The target was YxiS, from Bacillales.

Target sequence: MEYESREDFIIKKYQQDEETMVRVFVQWCVNHKIDPLALYTAAYPSQAENQLLKTAMEETEAFEYDIGGDVLLEVLQSFGNDDLAFEVANAMEKLPREE

Starting nanobody, numbered sequentially along the chain: QVQLVESGGGLVQAGGSLRLSCAASGFTSDITLVAWYRQAPGKEREWVAAILVLTGSTKYADSVKGRFTISRDNAKNTVYLQMNSLKPEDTAVYYCYVQQSRQYWGQGTQVTVSA

Predicted complex (target, then binder):
């Protein structure tokens, strides 16, 4: 019995949970062969190591299912991670263009 | 049909000011980020400034910090780049860029800064 799409459920979960948000970010990076630590460090150069980030990087493998860049940007903004959102957006611009 | 239309470019003396506009239309879903890029002859396109649509936060390339200001008029779906204290090295074609589900580019507007 399906009441809502898997994508809708995942989006709602990500908006409510910092750990899930970090995992969405890391998953997007891994799917595009981008180093999540490089983006995180560029966004937050004076912060100590983030254990949620380290754990997500250790546990994450590439998925066939795409996480949309627009979804990631909305999630990051919703949690006030604007500096990381700018780094993600810059990285998105450098990806191969879709046609 | 999605359109990005830049305007406000032109010829200006060093130290002068220009205001660029980017009017966005035809989008059926929410825009997440708007940015300005520029490309000088013989150089790669480079990022200049960006604004996050949901939060309103802005960010600038180091080469333009303190001189350029990006802003957005939500009611008109228009983004501006105010360029002050212009230098000859700011000479370039300036492009409006929109991030949504896809990436959209305007056609560009020429800015020429004479010594």
């Amino acid at each position: 019995m399906e009441y809502e799409s898997r994508e809708d459920f995942i989006i709602k979960k990500y908006q409510q949970d910092e750990e899930t948000m970090v995992r969405v970010f890391v998953q997007w990076c891994v799917n595009h062969k981008i180093d999540p630590l490089a983006l995180y460090t560029a966004a937050y150069p004076s912060q100590a190591e983030n254990q949620l980030l380290k754990t997500a990087m250790e546990e994450t493998e590439a998925f066939e299912y795409d996480i949309g860049g627009d979804v990631l940007l909305e999630v990051l903004q919703s949690f006030g991670n604007d500096d990381l959102a700018f780094e993600v957006a810059n990285a998105m611009e450098k990806l191969p263009r879709e046609e | 049909q999605v359109q990005l239309v830049e305007s406000g470019g032109g010829l200006v003396q060093a130290g002068g000011s220009l205001r660029l506009s980017c009017a966005a239309s035809g989008f059926t879903s929410d825009i997440t980020l708007v940015a300005w890029y520029r490309q000088a002859p013989g150089k790669e396109r480079e990022w200049v400034a960006a604004i996050l649509v949901l939060t309103g936060s802005t960010k600038y390339a180091d080469s333009v910090k303190g001189r350029f200001t990006i802003s957005r008029d939500n009611a008109k779906n228009t983004v501006y780049l105010q360029m002050n204290s212009l230098k000859p090295e700011d000479t370039a074609v300036y492009y409006c860029y929109v991030q949504q589900s896809r990436q959209y580019w305007g056609q560009g507007t020429q800015v020429t800064v004479s010594a």

Every structure and outcome here came from computational prediction, and none was measured in a laboratory.

## Variant 1: S57R

S57R, in the nanobody's CDR2, left predicted affinity about the same, and the starting design remained the current lead. Serine had hydrogen-bonded to the target's D82 and rested against D82 and F86. Arginine kept the packing but traded the hydrogen bond for a salt bridge to the target's D83, apparently an even exchange.

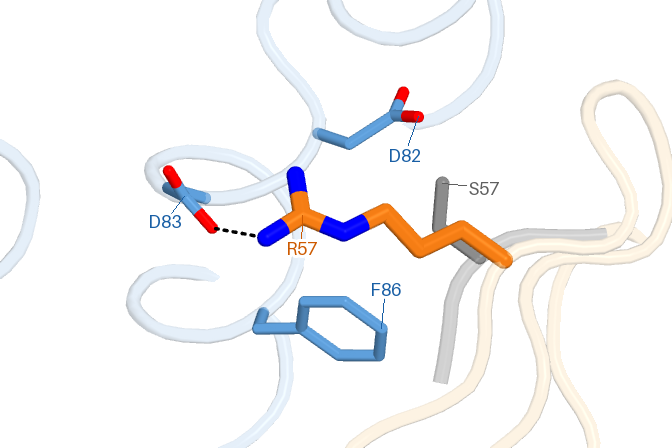
S57R beside the target's D82, D83 and F86, with the old side chain in gray, the new one in orange and target residues in blue. In every panel, a dashed line is a polar contact in that particular model; the text goes by what most predictions agree on, which may be fewer bonds.

## Variant 2: S57W

With S57W, predicted affinity fell sharply. The serine's contacts with the target's D82 and F86 gave way to a complex that could not be modelled reliably. Since arginine had been tolerated, length alone was probably not the obstacle. A flexible chain can bend toward solvent, whereas a broad, rigid indole may have found no room.

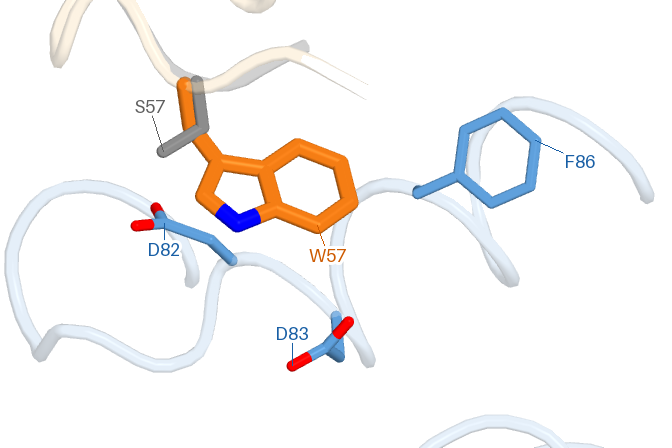
S57W near the target's D82, D83 and F86.

## Variant 3: S101Y

The CDR3 change S101Y made little difference to predicted binding and was not kept. Serine had only grazed the target's D70, and tyrosine did the same, so the added ring found no new surface to cover.

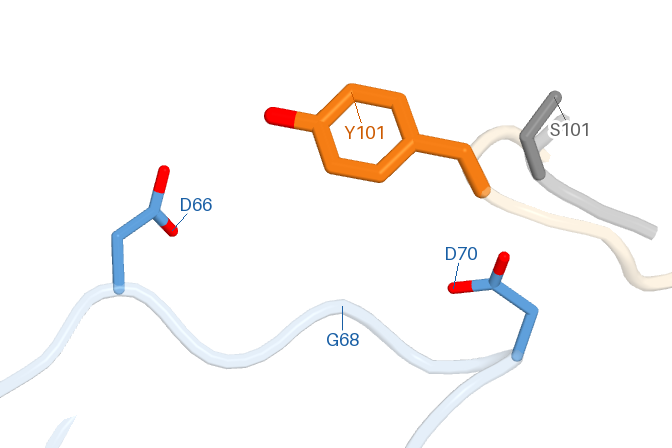
S101Y near the target's D66, G68 and D70.

## Variant 4: T32R

T32R, in CDR1, was predicted to bind more tightly and became the current lead. Threonine had lain against the target's D70 and L73, with a backbone hydrogen bond to Q77. Arginine preserved these contacts, added a hydrogen bond to the backbone of D70, and reached E74, packing against it and forming a salt bridge. A long, positive side chain plausibly suited this acidic stretch of helix.

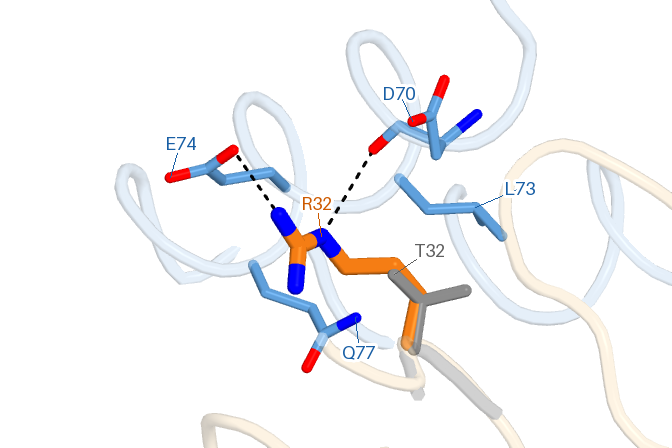
T32R with the target's D70, L73, E74 and Q77.

## Variant 5: L52M

The CDR2 variant L52M was predicted to bind much more weakly than the current lead. Leucine had nestled among the target's Q77, D82, A85 and F86. Methionine lost touch with D82, and the nanobody's L54 came away from the target's E74. These losses seemed small for so large a drop, but they suggested that leucine's branched shape mattered as well as its hydrophobicity.

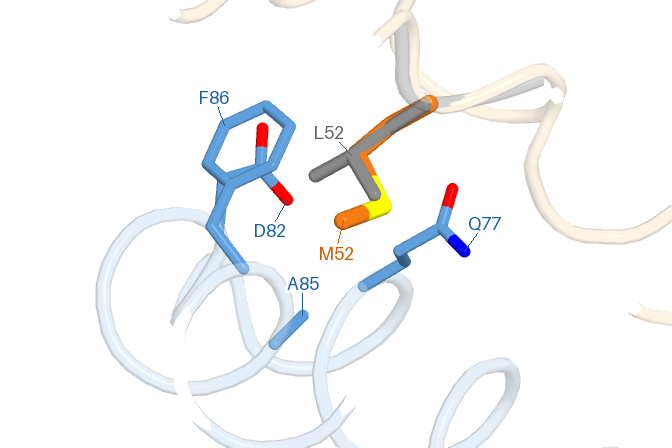
L52M among the target's Q77, D82, A85 and F86.

## Variant 6: L54D

Predicted affinity fell with L54D, also in CDR2. In the current lead, leucine packed against the target's E74 and Q77 and made a backbone hydrogen bond to Q77. Aspartate kept the Q77 contacts but no longer met E74. A negative charge beside that glutamate was probably unfavorable, and it also replaced useful nonpolar surface.

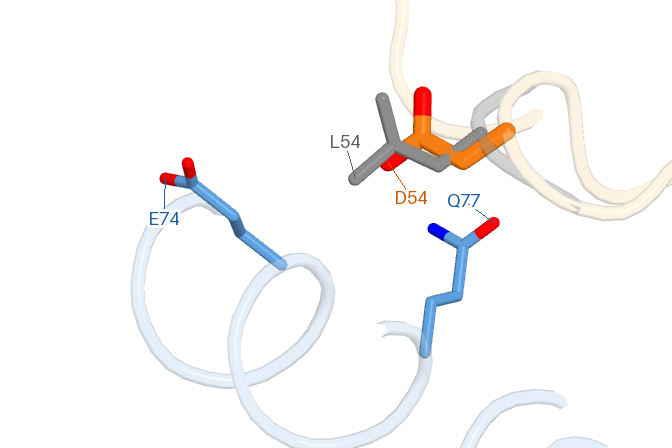
L54D beside the target's E74 and Q77.

## Variant 7: L52F

L52F brought a steep fall in predicted affinity. Leucine had fitted against the target's Q77, D82, A85 and F86, but phenylalanine yielded no dependable binding arrangement, so its contacts could not be read. Together with methionine, it suggested a site too particular in shape to accept just any hydrophobic side chain.

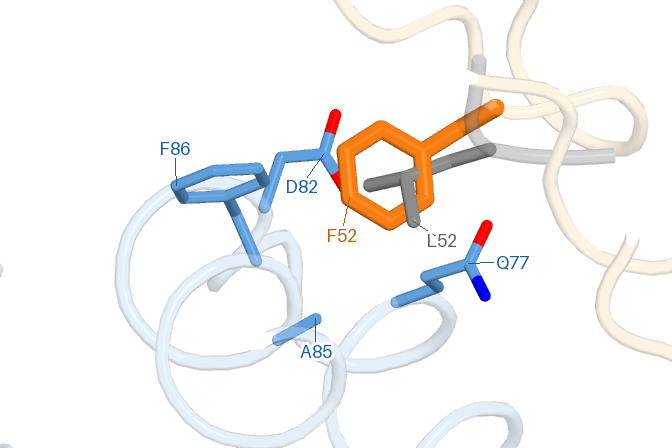
L52F among the target's Q77, D82, A85 and F86.

## Variant 8: S101L

Predicted affinity held steady with S101L, and the current lead stayed in place. Leucine packed against the target's D70, which serine had merely brushed. Nonpolar contact with a charged residue often earns little, and the equally neutral tyrosine variant supported the view that this position was peripheral.

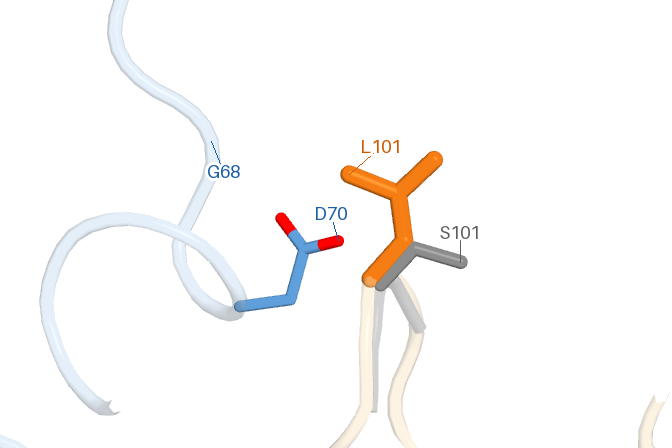
S101L near the target's G68 and D70.

## Variant 9: T58V

The CDR2 variant T58V was predicted to bind about as tightly as the current lead and was set aside. Threonine and valine are similar in shape, and each made only glancing contact with the target's F86. Exchanging a hydroxyl for a methyl group changed little that the target touched.

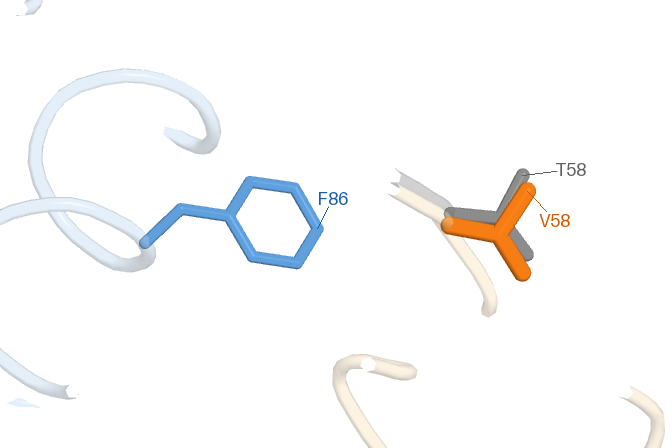
T58V near the target's F86.

## Variant 10: Y97N

Y97N, at the base of CDR3, lowered predicted affinity. The tyrosine had packed against the target's E93, whereas asparagine made no lasting contact with the target. An aromatic ring can support the aliphatic stem of a glutamate, and the shorter amide probably could not reach it.

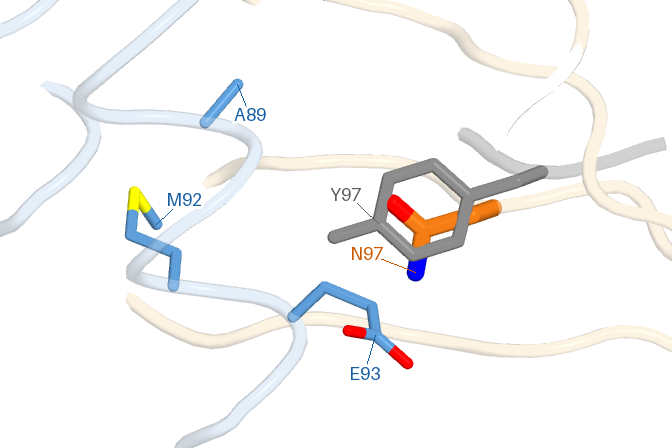
Y97N near the target's A89, M92 and E93.

## Variant 11: L52H

With L52H, the nanobody was predicted to bind far more weakly. Leucine's packing against the target's Q77, D82, A85 and F86 was replaced by no trustworthy model of the complex. Histidine is flat and polar, and like methionine and phenylalanine it lacks the compact aliphatic fork that this site seemed to need.

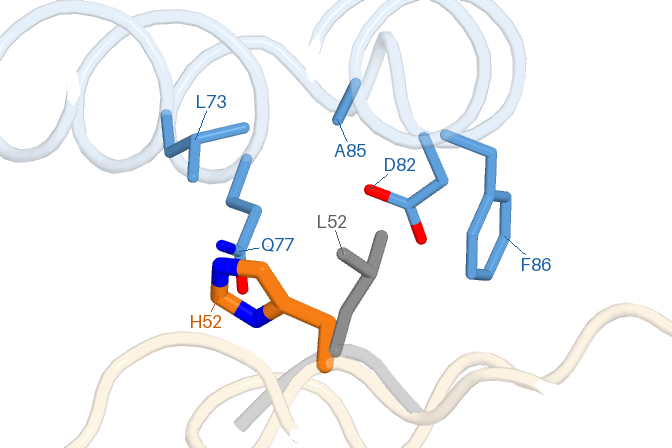
L52H, laid onto the earlier design's pose, with the target's L73, Q77, D82, A85 and F86.

## Variant 12: R32K

R32K left predicted binding essentially unchanged, so arginine was carried forward. Lysine retained the salt bridge to the target's E74, the packing on D70 and L73, and the backbone hydrogen bond to Q77. It gave up the hydrogen bond to D70's backbone, and neither it nor the nanobody's L54 packed against E74. The salt bridge, shared by both basic residues but absent with threonine, was therefore the likeliest source of the earlier gain.

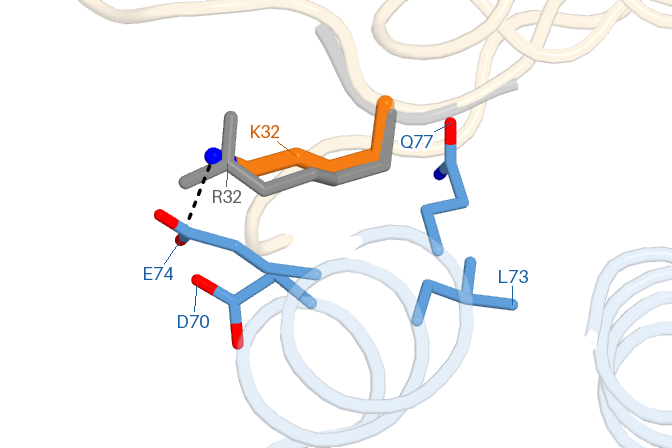
R32K with the target's D70, L73, E74 and Q77.

## Variant 13: K59R

Predicted affinity barely moved with K59R, in CDR2, and lysine was retained. Lysine had lain across the target's F86 and formed a salt bridge to E87. Arginine also lay on F86 but paired with the target's D83 instead. Either acidic partner seemed to serve.

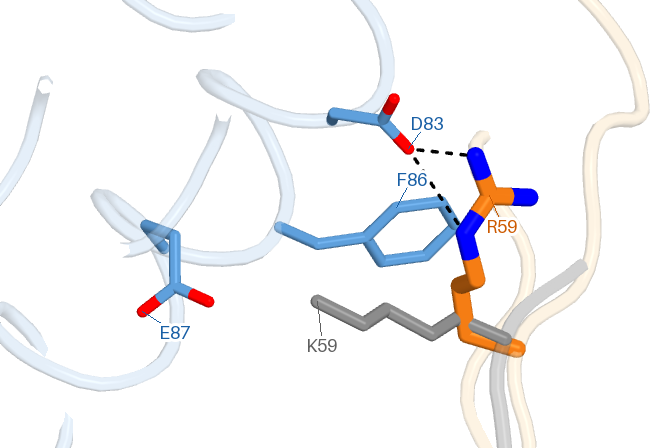
K59R beside the target's D83, F86 and E87.

## Variant 14: K59H

K59H was predicted to bind much more weakly. No convincing complex emerged to compare with lysine's contacts to the target's F86 and E87. Histidine is shorter, stiffer and mostly uncharged at neutral pH, so it probably could not both cover F86 and reach a nearby acid, as lysine and arginine had.

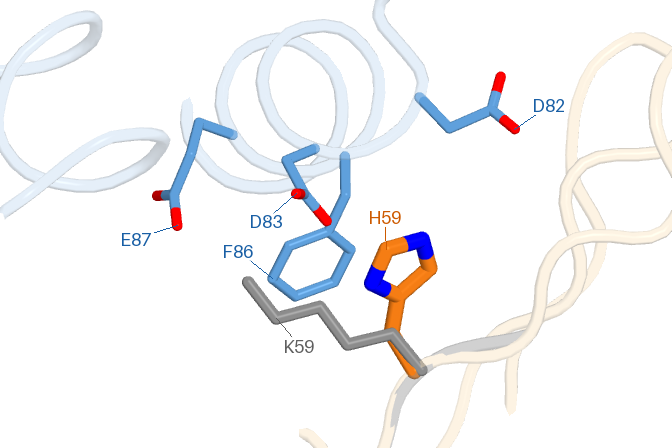
K59H near the target's D82, D83, F86 and E87.

## Variant 15: Y97E

Y97E reduced predicted affinity. Where tyrosine had packed against the target's E93, glutamate scarcely touched it, and the nanobody's Q99 also lost its packing on the target's L73 and M92. Like charges may have repelled, but neutral asparagine had also been unfavorable, so loss of the ring was the simpler shared explanation.

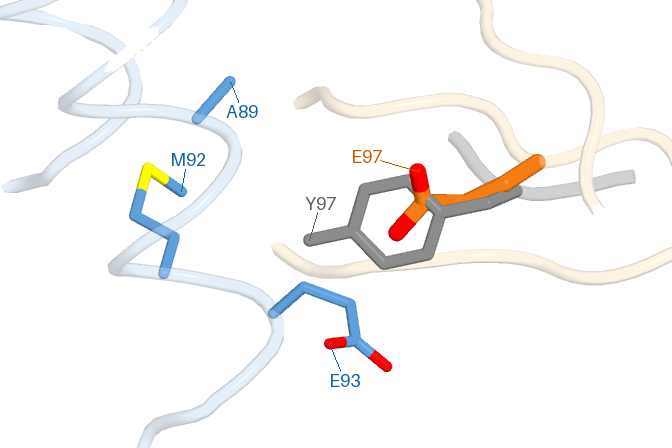
Y97E near the target's A89, M92 and E93.

## Variant 16: L33Y

Predicted affinity rose with the CDR1 change L33Y, which became the current lead. Leucine had packed only against the target's A89, while tyrosine spanned both A89 and F86, plausibly covering more of this hydrophobic face.

Contacts shifted elsewhere too. The nanobody's V53 gained a backbone hydrogen bond to the target's Q77, and its Q103 packed against the target's E93 and hydrogen-bonded to that residue's backbone. Meanwhile the nanobody's R32 came off the target's D70 and L73, and its L54 came off E74. The gain may thus have reflected a resettling of the interface as well as the new ring contact.

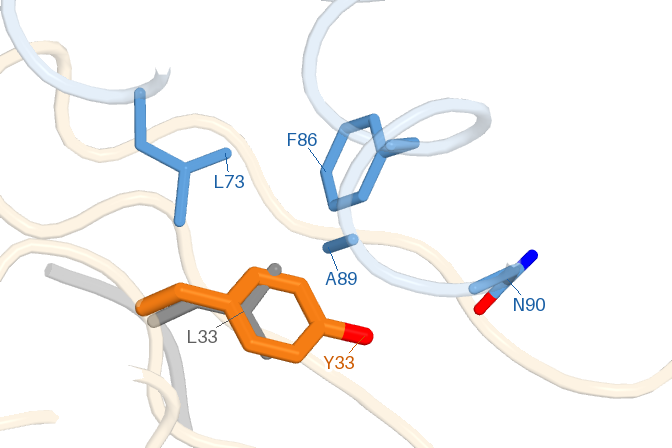
L33Y with the target's L73, F86, A89 and N90.

## What the predictions favored

The best design overall carried T32R/L33Y and was predicted to bind far more tightly than the starting nanobody, with a confidently modelled interface.

Final sequence: QVQLVESGGGLVQAGGSLRLSCAASGFTSDIRYVAWYRQAPGKEREWVAAILVLTGSTKYADSVKGRFTISRDNAKNTVYLQMNSLKPEDTAVYYCYVQQSRQYWGQGTQVTVSA

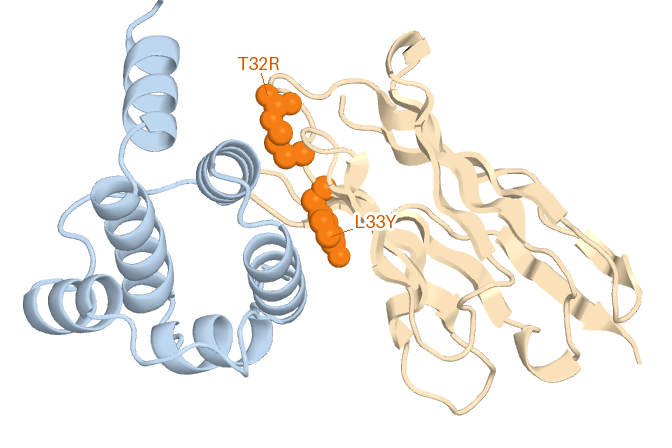
The whole final complex, with the target in pale blue, the nanobody in pale orange and the side chains changed by T32R/L33Y as orange spheres.

The target offered a mostly helical surface, with a hydrophobic patch around A85, F86 and A89 bordered by acids. On that patch, the predictions favored tyrosine at nanobody position 33 and leucine at 52. The nanobody's CDR2 backbone hydrogen-bonded to the target's Q77, and its T55 and S57 to D82.

Along the acidic border, they favored arginine or lysine at nanobody position 32, paired with the target's E74. Either residue also suited position 59, lying over the target's F86, although the final model no longer showed a salt bridge there. Tyrosine was preferred at position 97, packing against the target's E93 alongside the nanobody's Y37 and W105. Position 57 accepted serine or arginine, and the changes tried at 58 and 101 mattered little.

The predictions argued against replacing the nanobody's L52, even with another hydrophobic residue, and against tryptophan at 57, histidine at 59 or removal of the ring at 97. They also disfavored acidic side chains at 54 and 97, next to the target's own acids.